Target, excinuclease ABC subunit C from Actinomycetes: MAFVYILECSDGSLYTGSTDRDVEHRVWQHNHDDAWAANHTRRHRPVNLVWCASVPDAGRAFALEKQIQGWSRAKKLALIDGRLEDLPALSRSRSGQTP

Starting nanobody, numbered sequentially along the chain: QVQLAETGGGLVQPGGARTLSCAASESIEGIFSTGWYRQAPGKPRELVAEINIAGKITYGDSLKGRFTISRDNAANTVNLQMNNLAPEDTALYYCNALDLLDGEFDDYWGQGTQVTVSS

Folding the sequences together gives this model.
């Protein structure tokens, strides 16, 4: 079992990651462990966990991380807020299908 | 629990075409991603195509251009159009749904439908 997660950084940016370990420990590493934190999270501490989900395996979690990393801020916020029904429309708004 | 049922498999001549259909027991509009995988004997299961809830389509590395995935929300099906089939496309094709509920992603699989391309 693994996890995919989103952190909110001090500058308001959203960071997407995955781990096959304890998510709370991973967040602690981002905040306190210069060797194991990502460059972006280290530069924009403190970071806070704003969303996570368990995933059946690490390979699946990594694939989901890469998908969500590519999402716009609006799509990530919809996921964080539990507004999955908004994701289709938010994807269309940048493709030239805006009203 | 999402239940998935595949149809459309069978024997196909080389160069031929076939459409696979997957019916879901729940609305596919609320499912995080839906798609098709395949497994040939002695090989690992591999992604053929998927559509996620944001509408992004991903094809397996060697399959883009010959295979097309689509959703029919009214019929609640995920369809795979396969063109220019070759013997290496012979496999058991599985419908997959990846659902997100209560902070958990779970995979659901159909029983599979066999596509056999004669040599």
């Amino acid at each position: 079992m693994a996890f995919v997660y989103i952190l909110e950084c001090s500058d308001g940016s959203l960071y997407t990651g995955s781990t096959d370990r304890d998510v709370e420990h991973r967040v602690w590493q981002h905040n306190h462990d210069d060797a194991w934190a990502a460059n972006h999270t280290r530069r924009h501490r403190p970071v806070n966990l704003v969303w996570c989900a368990s995933v059946p395996d690490a390979g699946r979690a990594f694939a989901l991380e890469k998908q969500i990393q590519g999402w716009s801020r609006a799509k990530k916020l919809a996921l964080i807020d539990g507004r999955l029904e908004d994701l289709p429309a938010l994807s269309r708004s940048r493709s030239g299908q805006t009203p | 629990q999402v239940q998935l049922a595949e149809t459309g498999g069978g024997l196909v001549q080389p160069g031929g075409a076939r459409t696979l259909s997957c019916a879901a027991s729940e609305s596919i509009e609320g499912i995080f991603s839906t798609g098709w995988y395949r497994q040939a004997p002695g090989k690992p299961r591999e992604l053929v195509a998927e559509i996620n809830i944001a509408g992004k389509i991903t094809y397996g590395d060697s399959l883009k251009g010959r295979f097309t995935i689509s959703r029919d929300n009214a019929a609640n099906t995920v369809n795979l159009q396969m063109n220019n089939l070759a013997p290496e496309d012979t496999a058991l094709y599985y419908c997959n749904a990846l659902d997100l509920l209560d902070g958990e992603f779970d995979d659901y699989w159909g029983q599979g439908t066999q596509v056999t391309v004669s040599s």

Every structure here is computed, and each verdict on binding is a prediction drawn from those models, not a measurement.

## Trial 1

In the starting design, the first baseline, binder I57 (CDR2) and L101 (CDR3) have no stable target contacts, while G103 (CDR3) forms a backbone-to-backbone hydrogen bond with target S54. Do I57L, L101R and G103L together make a weaker binder?

Prediction: Yes, much weaker. L57 and R101 find no lasting partners, and L103 keeps the backbone bond while adding packing against target W51 and A53. These contacts do not explain the loss, and no single swap can be blamed.

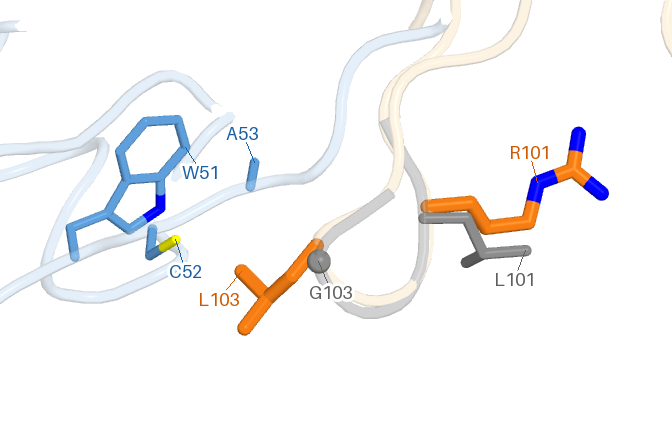
G103L and L101R near target W51, C52 and A53, with old side chains gray, new ones orange and target residues blue. These views use one predicted model apiece and draw its polar contacts as dashes; the discussion ignores those that don't recur across predictions.

## Trial 2

Binder I53 (CDR2) packs against target L84 and L87. In CDR3, L100 also meets L84, and D107 forms a salt bridge with target R60. True or false: I53P, L100N and D107Y change binding very little.

Prediction: False; binding deteriorates sharply. The model cannot place the binder reliably. Altering two hydrophobic contacts and removing a charge pair at once probably costs too much.

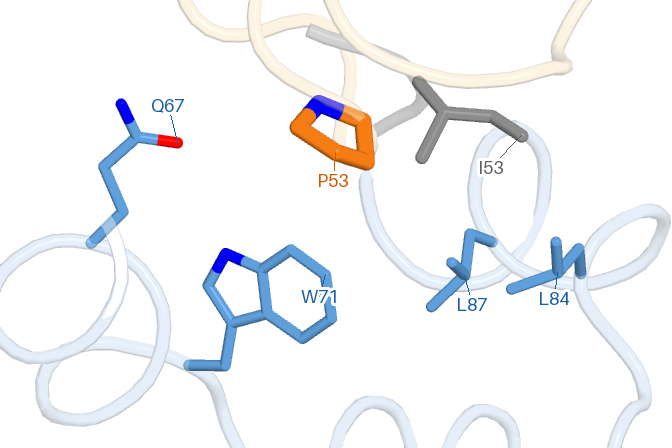
I53P, overlaid on the baseline pose, with target Q67, W71, L84 and L87.

## Trial 3

Binder F105 (CDR3) lies against target V4, W51, A53, V55 and L64, and its backbone bonds to that of target S54. Say whether F105R raises binding.

Prediction: It doesn't; it lowers binding greatly. No dependable pose emerges. This nonpolar patch likely suits a phenyl ring far better than a charged group that needs water or a polar partner.

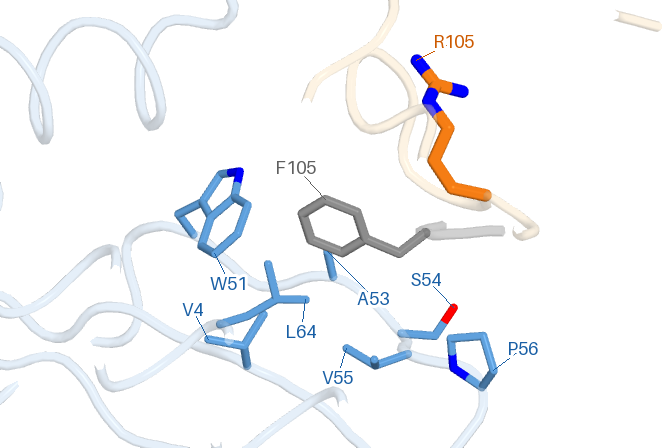
F105R, overlaid on the baseline pose, amid target V4, W51, A53, S54, V55, P56 and L64.

## Trial 4

Binder I28 (CDR1) makes no consistent contact with the target. How would I28V change the binder's engagement?

Prediction: It leaves engagement essentially unchanged, and the baseline keeps I28. V28 also stays clear of the target, so losing one carbon here presumably matters little.

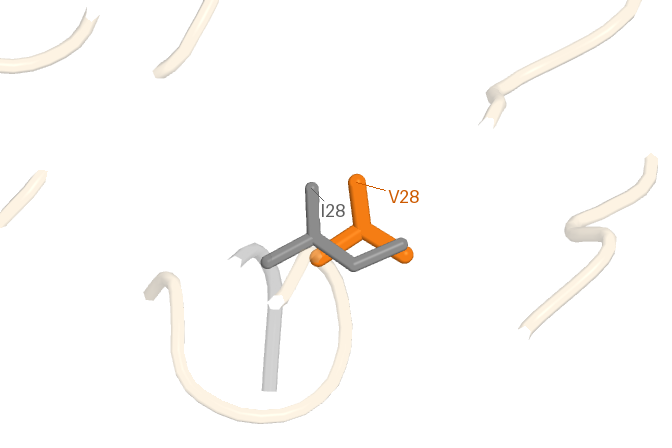
I28V, with no target residue close enough to draw.

## Trial 5

Binder I53 rests on the helical target leucines L84 and L87. Does I53M make the nanobody a weaker binder?

Prediction: Yes, far weaker. M53 reaches the same leucines, so its partners alone do not explain the drop. A compact, branched side chain may fit here better than long, flexible methionine.

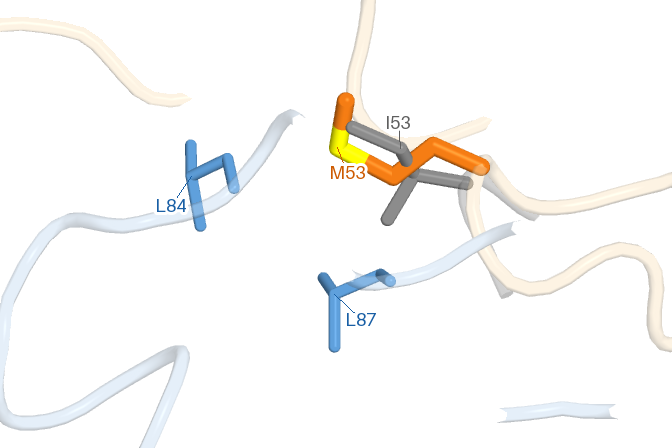
I53M beside target L84 and L87.

## Trial 6

Binder N52 (CDR2) hydrogen-bonds to target Q67, E104 (CDR3) grazes target S54, and D107 pairs with target R60. True or false: N52T, E104Q and D107Q have little effect on binding.

Prediction: False; binding falls steeply. T52 merely packs against Q67, Q104 still grazes S54, and Q107 holds R60 by a hydrogen bond in place of the salt bridge. Binder E50 loses its bond to Q67, although binder K56 and T58 now contact that residue and the binder A54 backbone bonds to target K75. The rearranged network seems a poor substitute, but the swaps cannot be judged separately.

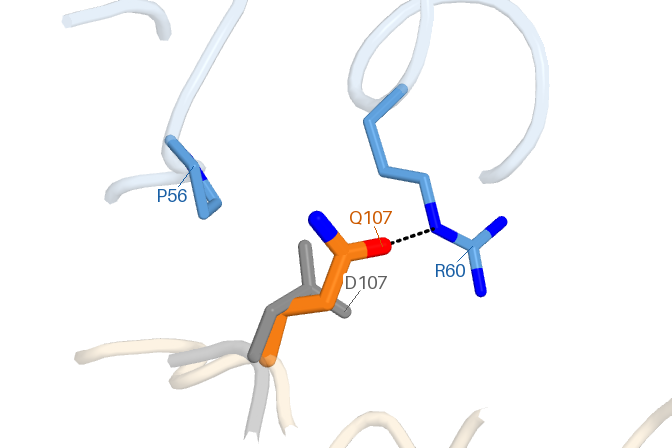
D107Q beside target P56 and R60.

## Trial 7

Binder G55 (CDR2) has no regular target partner. Say whether G55N raises binding.

Prediction: It doesn't; binding is about flat, and the swap is not kept. N55 only brushes target P88 and S91, probably too lightly to matter.

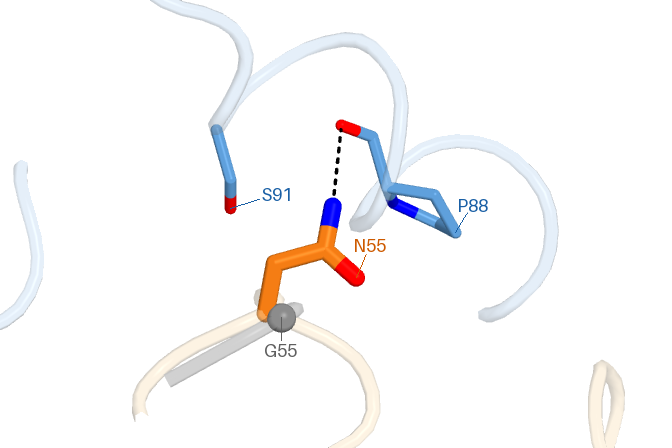
G55N near target P88 and S91.

## Trial 8

Binder L98 (CDR3) packs against R60 and L64 on a target helix. How would L98P change engagement?

Prediction: It weakens engagement severely. The model finds no convincing placement for the binder. Proline lacks leucine's reach and constrains the backbone, so it may both remove packing and distort CDR3.

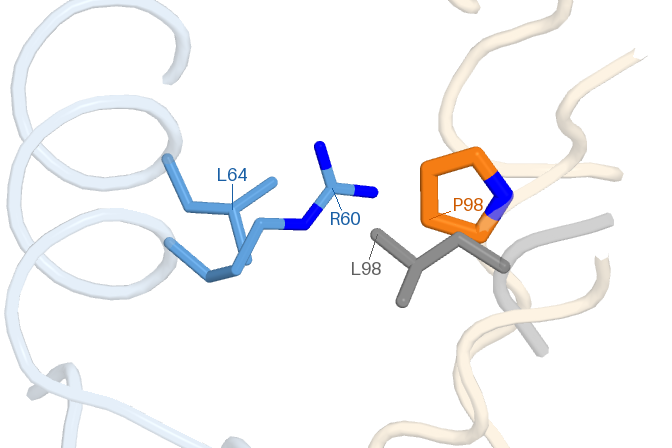
L98P beside target R60 and L64.

## Trial 9

In the binder's CDR3, L100 meets target L84, G103 bonds to the target S54 backbone, and D107 pairs with target R60. Do L100Y, G103N and D107W make a weaker binder?

Prediction: Yes, by a wide margin. The binding pose becomes uncertain. Added bulk and the missing negative charge are plausible causes, though no swap is isolated.

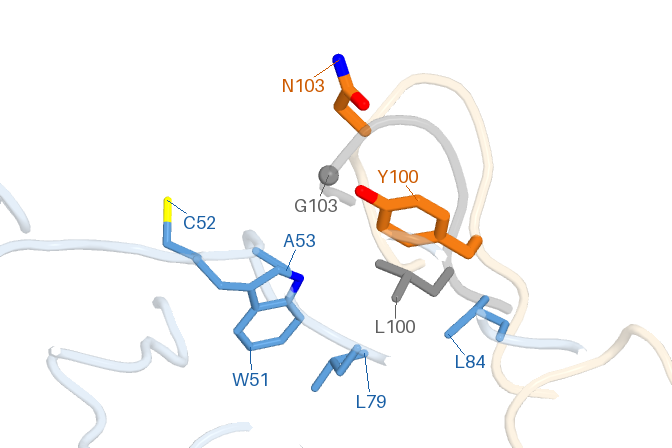
L100Y and G103N, overlaid on the baseline pose, with target W51, C52, A53, L79 and L84.

## Trial 10

Binder F32 (CDR1) packs against target L64 and W71, L98 against target R60 and L64, and D106 (CDR3) just reaches target P56. True or false: F32L, L98Y and D106W hardly change binding.

Prediction: False; binding deteriorates. The binder docks differently, with L32 skimming target L84 and L87, Y98 lying against target L84 and P88, and W106 lacking a stable contact. This suggests that the original residues around target L64 help set the orientation.

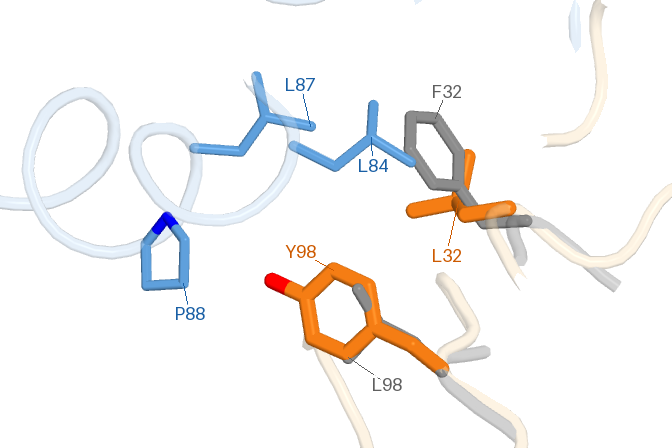
L98Y and F32L near target L84, L87 and P88, with the old binder overlaid on the new pose.

## Trial 11

Binder F105 covers the patch formed by target V4, W51, A53, V55 and L64, alongside its backbone bond to target S54. Say whether F105N raises binding.

Prediction: It doesn't; binding drops heavily. As with arginine, no trustworthy pose results. Asparagine is uncharged, so the common problem appears to be the loss of a large hydrophobic ring.

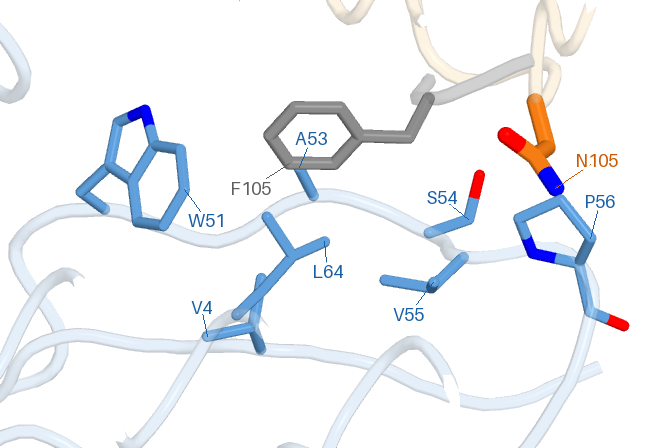
F105N, overlaid on the baseline pose, amid target V4, W51, A53, S54, V55, P56 and L64.

## Trial 12

Binder A54 (CDR2) packs against target W71, and its backbone hydrogen-bonds to target S91. How would A54G change engagement?

Prediction: It weakens engagement greatly. G54 loses the W71 packing and retains only a glancing contact with S91. Alanine's methyl group probably both fills space against the ring and steadies the loop for the hydrogen bond.

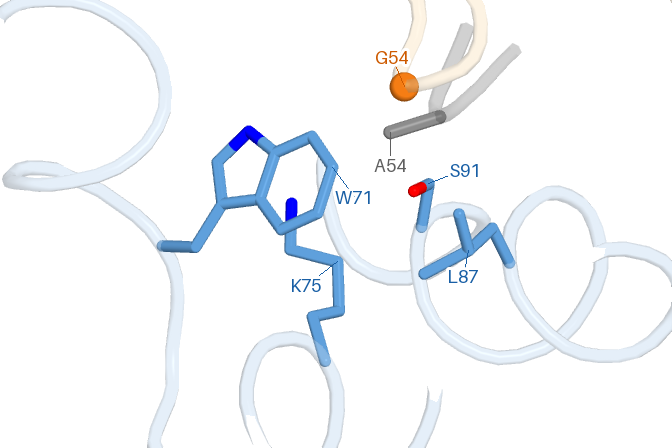
A54G among target W71, K75, L87 and S91.

## Trial 13

Binder I53 contacts target L84 and L87, N96 (CDR3) hydrogen-bonds to target R60, and L100 meets target L84. Do I53M, N96W and L100Y make a weaker binder?

Prediction: Yes, far weaker. M53 keeps both leucines, W96 trades the R60 bond for packing, and Y100 lies against target W51, A53 and L84, also hydrogen-bonding to W51. The pose shifts, and binder A54 loses target W71. I53M is already costly alone, so the effects of the two aromatics remain unclear.

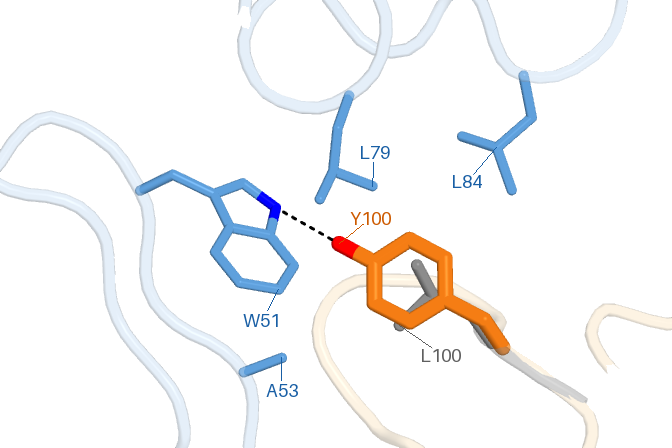
L100Y among target W51, A53, L79 and L84.

## Trial 14

Binder K56 (CDR2) has no persistent contact with the target. True or false: K56D changes binding very little.

Prediction: False; binding improves greatly, and this design becomes the baseline. D56 hydrogen-bonds to target W71, whose ring NH is a natural donor for a carboxylate. That bond, perhaps helped by the change of charge, seems to outweigh the loss of the bonds from binder Y37 and N96 to target R60. Binder F105 also gives up packing with target W51 and gains it with target S54.

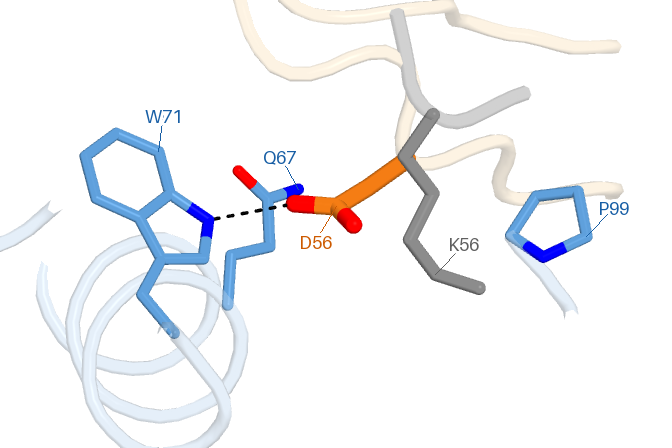
K56D near target Q67, W71 and P99.

## Trial 15

Binder I31 (CDR1) and D99 (CDR3) lack stable target contacts, and G103 offers only its backbone bond to target S54. Say whether I31L, D99T and G103L raise binding.

Prediction: They do, and all three join K56D in the baseline. L31 and T99 make no lasting contacts, while L103 keeps the backbone bond and packs against target W51 and A53. Binder Y37 and N96 regain their bonds to target R60, and binder E50 adds a salt bridge to it. The extra packing and fuller network plausibly help, but the credit is shared. G103L also appears in trial 1, so its companion swaps or the background evidently matter.

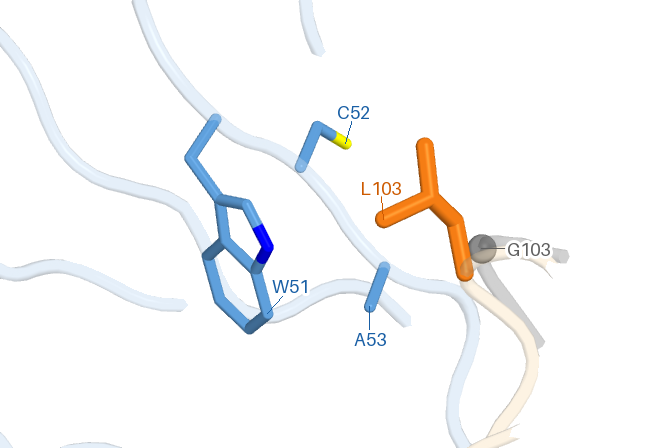
G103L beside target W51, C52 and A53.

## Trial 16

Binder I53 now packs against target L84, L87 and P88. How would I53V change engagement?

Prediction: It leaves engagement about the same, and I53 stays. V53 keeps L87 and P88 but loses L84, and binder Y37 loses its bond to target R60. Valine shares isoleucine's branch next to the backbone, which may be why it is tolerated where methionine is not.

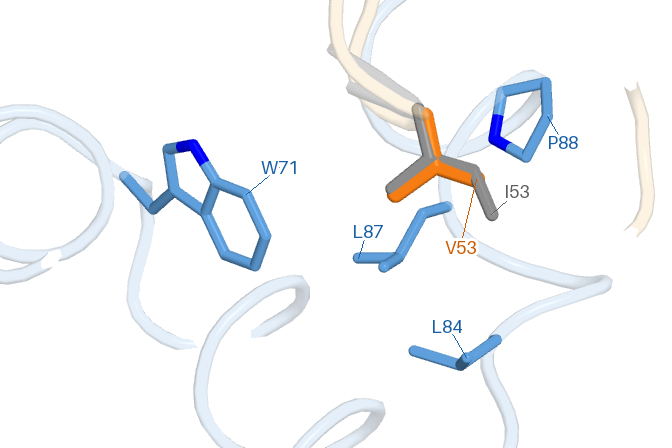
I53V among target W71, L84, L87 and P88.

## Trial 17

Binder D56 hydrogen-bonds to target W71. Does D56Y make a weaker binder?

Prediction: Yes, weaker. Y56 packs against target G70 and W71 and bonds to the G70 backbone, while binder A54 gains packing and a backbone bond with target K75. These additions apparently cannot replace aspartate's charge and its bond to W71.

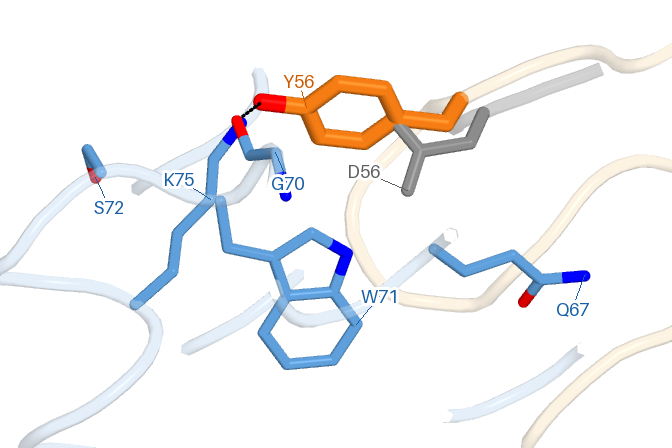
D56Y among target Q67, G70, W71, S72 and K75.

## Trial 18

Binder T34 (CDR1) has no stable target contact, G55 skims target S91 and P99, and L103 packs against target W51 and A53 while bonding to the target S54 backbone. True or false: T34V, G55D and L103G change binding very little.

Prediction: False; binding deteriorates, and the baseline stands. V34 remains out of contact, D55 brushes target P88, S91 and R92, and G103 retains only the backbone bond. Lost leucine packing is a likely contributor, though the other swaps may share the blame.

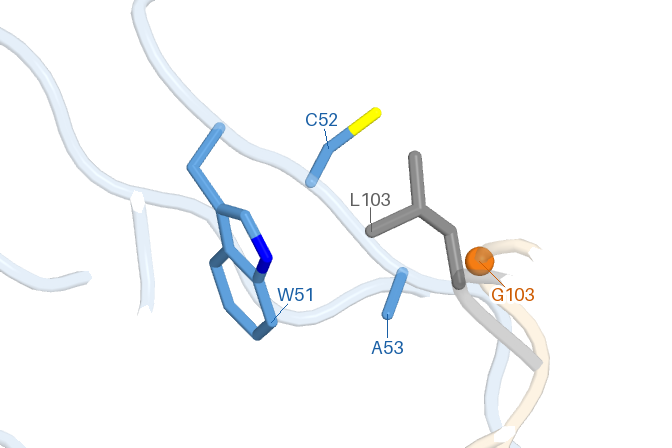
L103G beside target W51, C52 and A53.

## What the predictions favor

The best design comes from trial 15. It carries I31L, K56D, D99T and G103L, has a confidently modelled interface, and is predicted to bind far better than the start.

Final sequence: QVQLAETGGGLVQPGGARTLSCAASESIEGLFSTGWYRQAPGKPRELVAEINIAGDITYGDSLKGRFTISRDNAANTVNLQMNNLAPEDTALYYCNALTLLDLEFDDYWGQGTQVTVSS

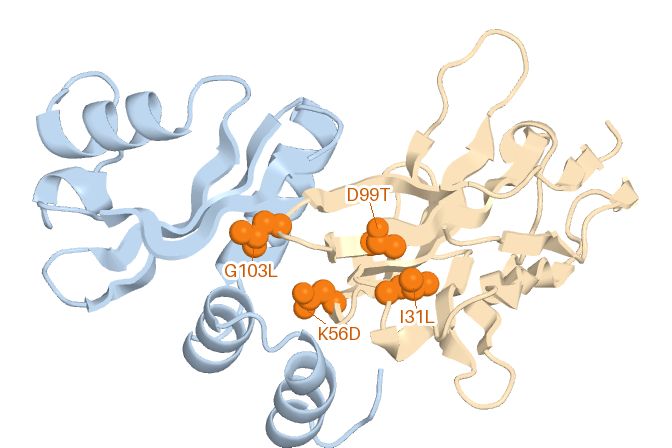
The final complex, with the target pale blue, the binder pale orange and side chains that differ from the start as orange spheres.

Along the target's strands, the predictions favor a large hydrophobic ring at binder 105, as in F105, with the backbones of binder 103 and 105 bonded to target S54. Leucine at binder 103 adds packing against target W51 and A53, though it is never tested alone.

Around target W71, they favor binder A54 for close packing and D56 as a short, acidic hydrogen-bond acceptor. Target L84, L87 and P88 suit a compact, branched side chain at binder 53, either isoleucine or valine. Binder F32 and L98 cover target L64, and binder L100 meets target L84.

Polar partners complete the modelled interface. Target R60 takes salt bridges from binder E50 and D107 and hydrogen bonds from framework Y37 and CDR3 N96, while target Q67 bonds to binder E50 and N52. The evidence is less direct here, since these binder residues change only in combination or not at all.

The predictions argue against polar or charged side chains at binder 105, proline at 98, methionine at 53, glycine at 54, and lysine or tyrosine in place of D56. They also caution against adding contacts at the expense of the existing pose and hydrogen bonds.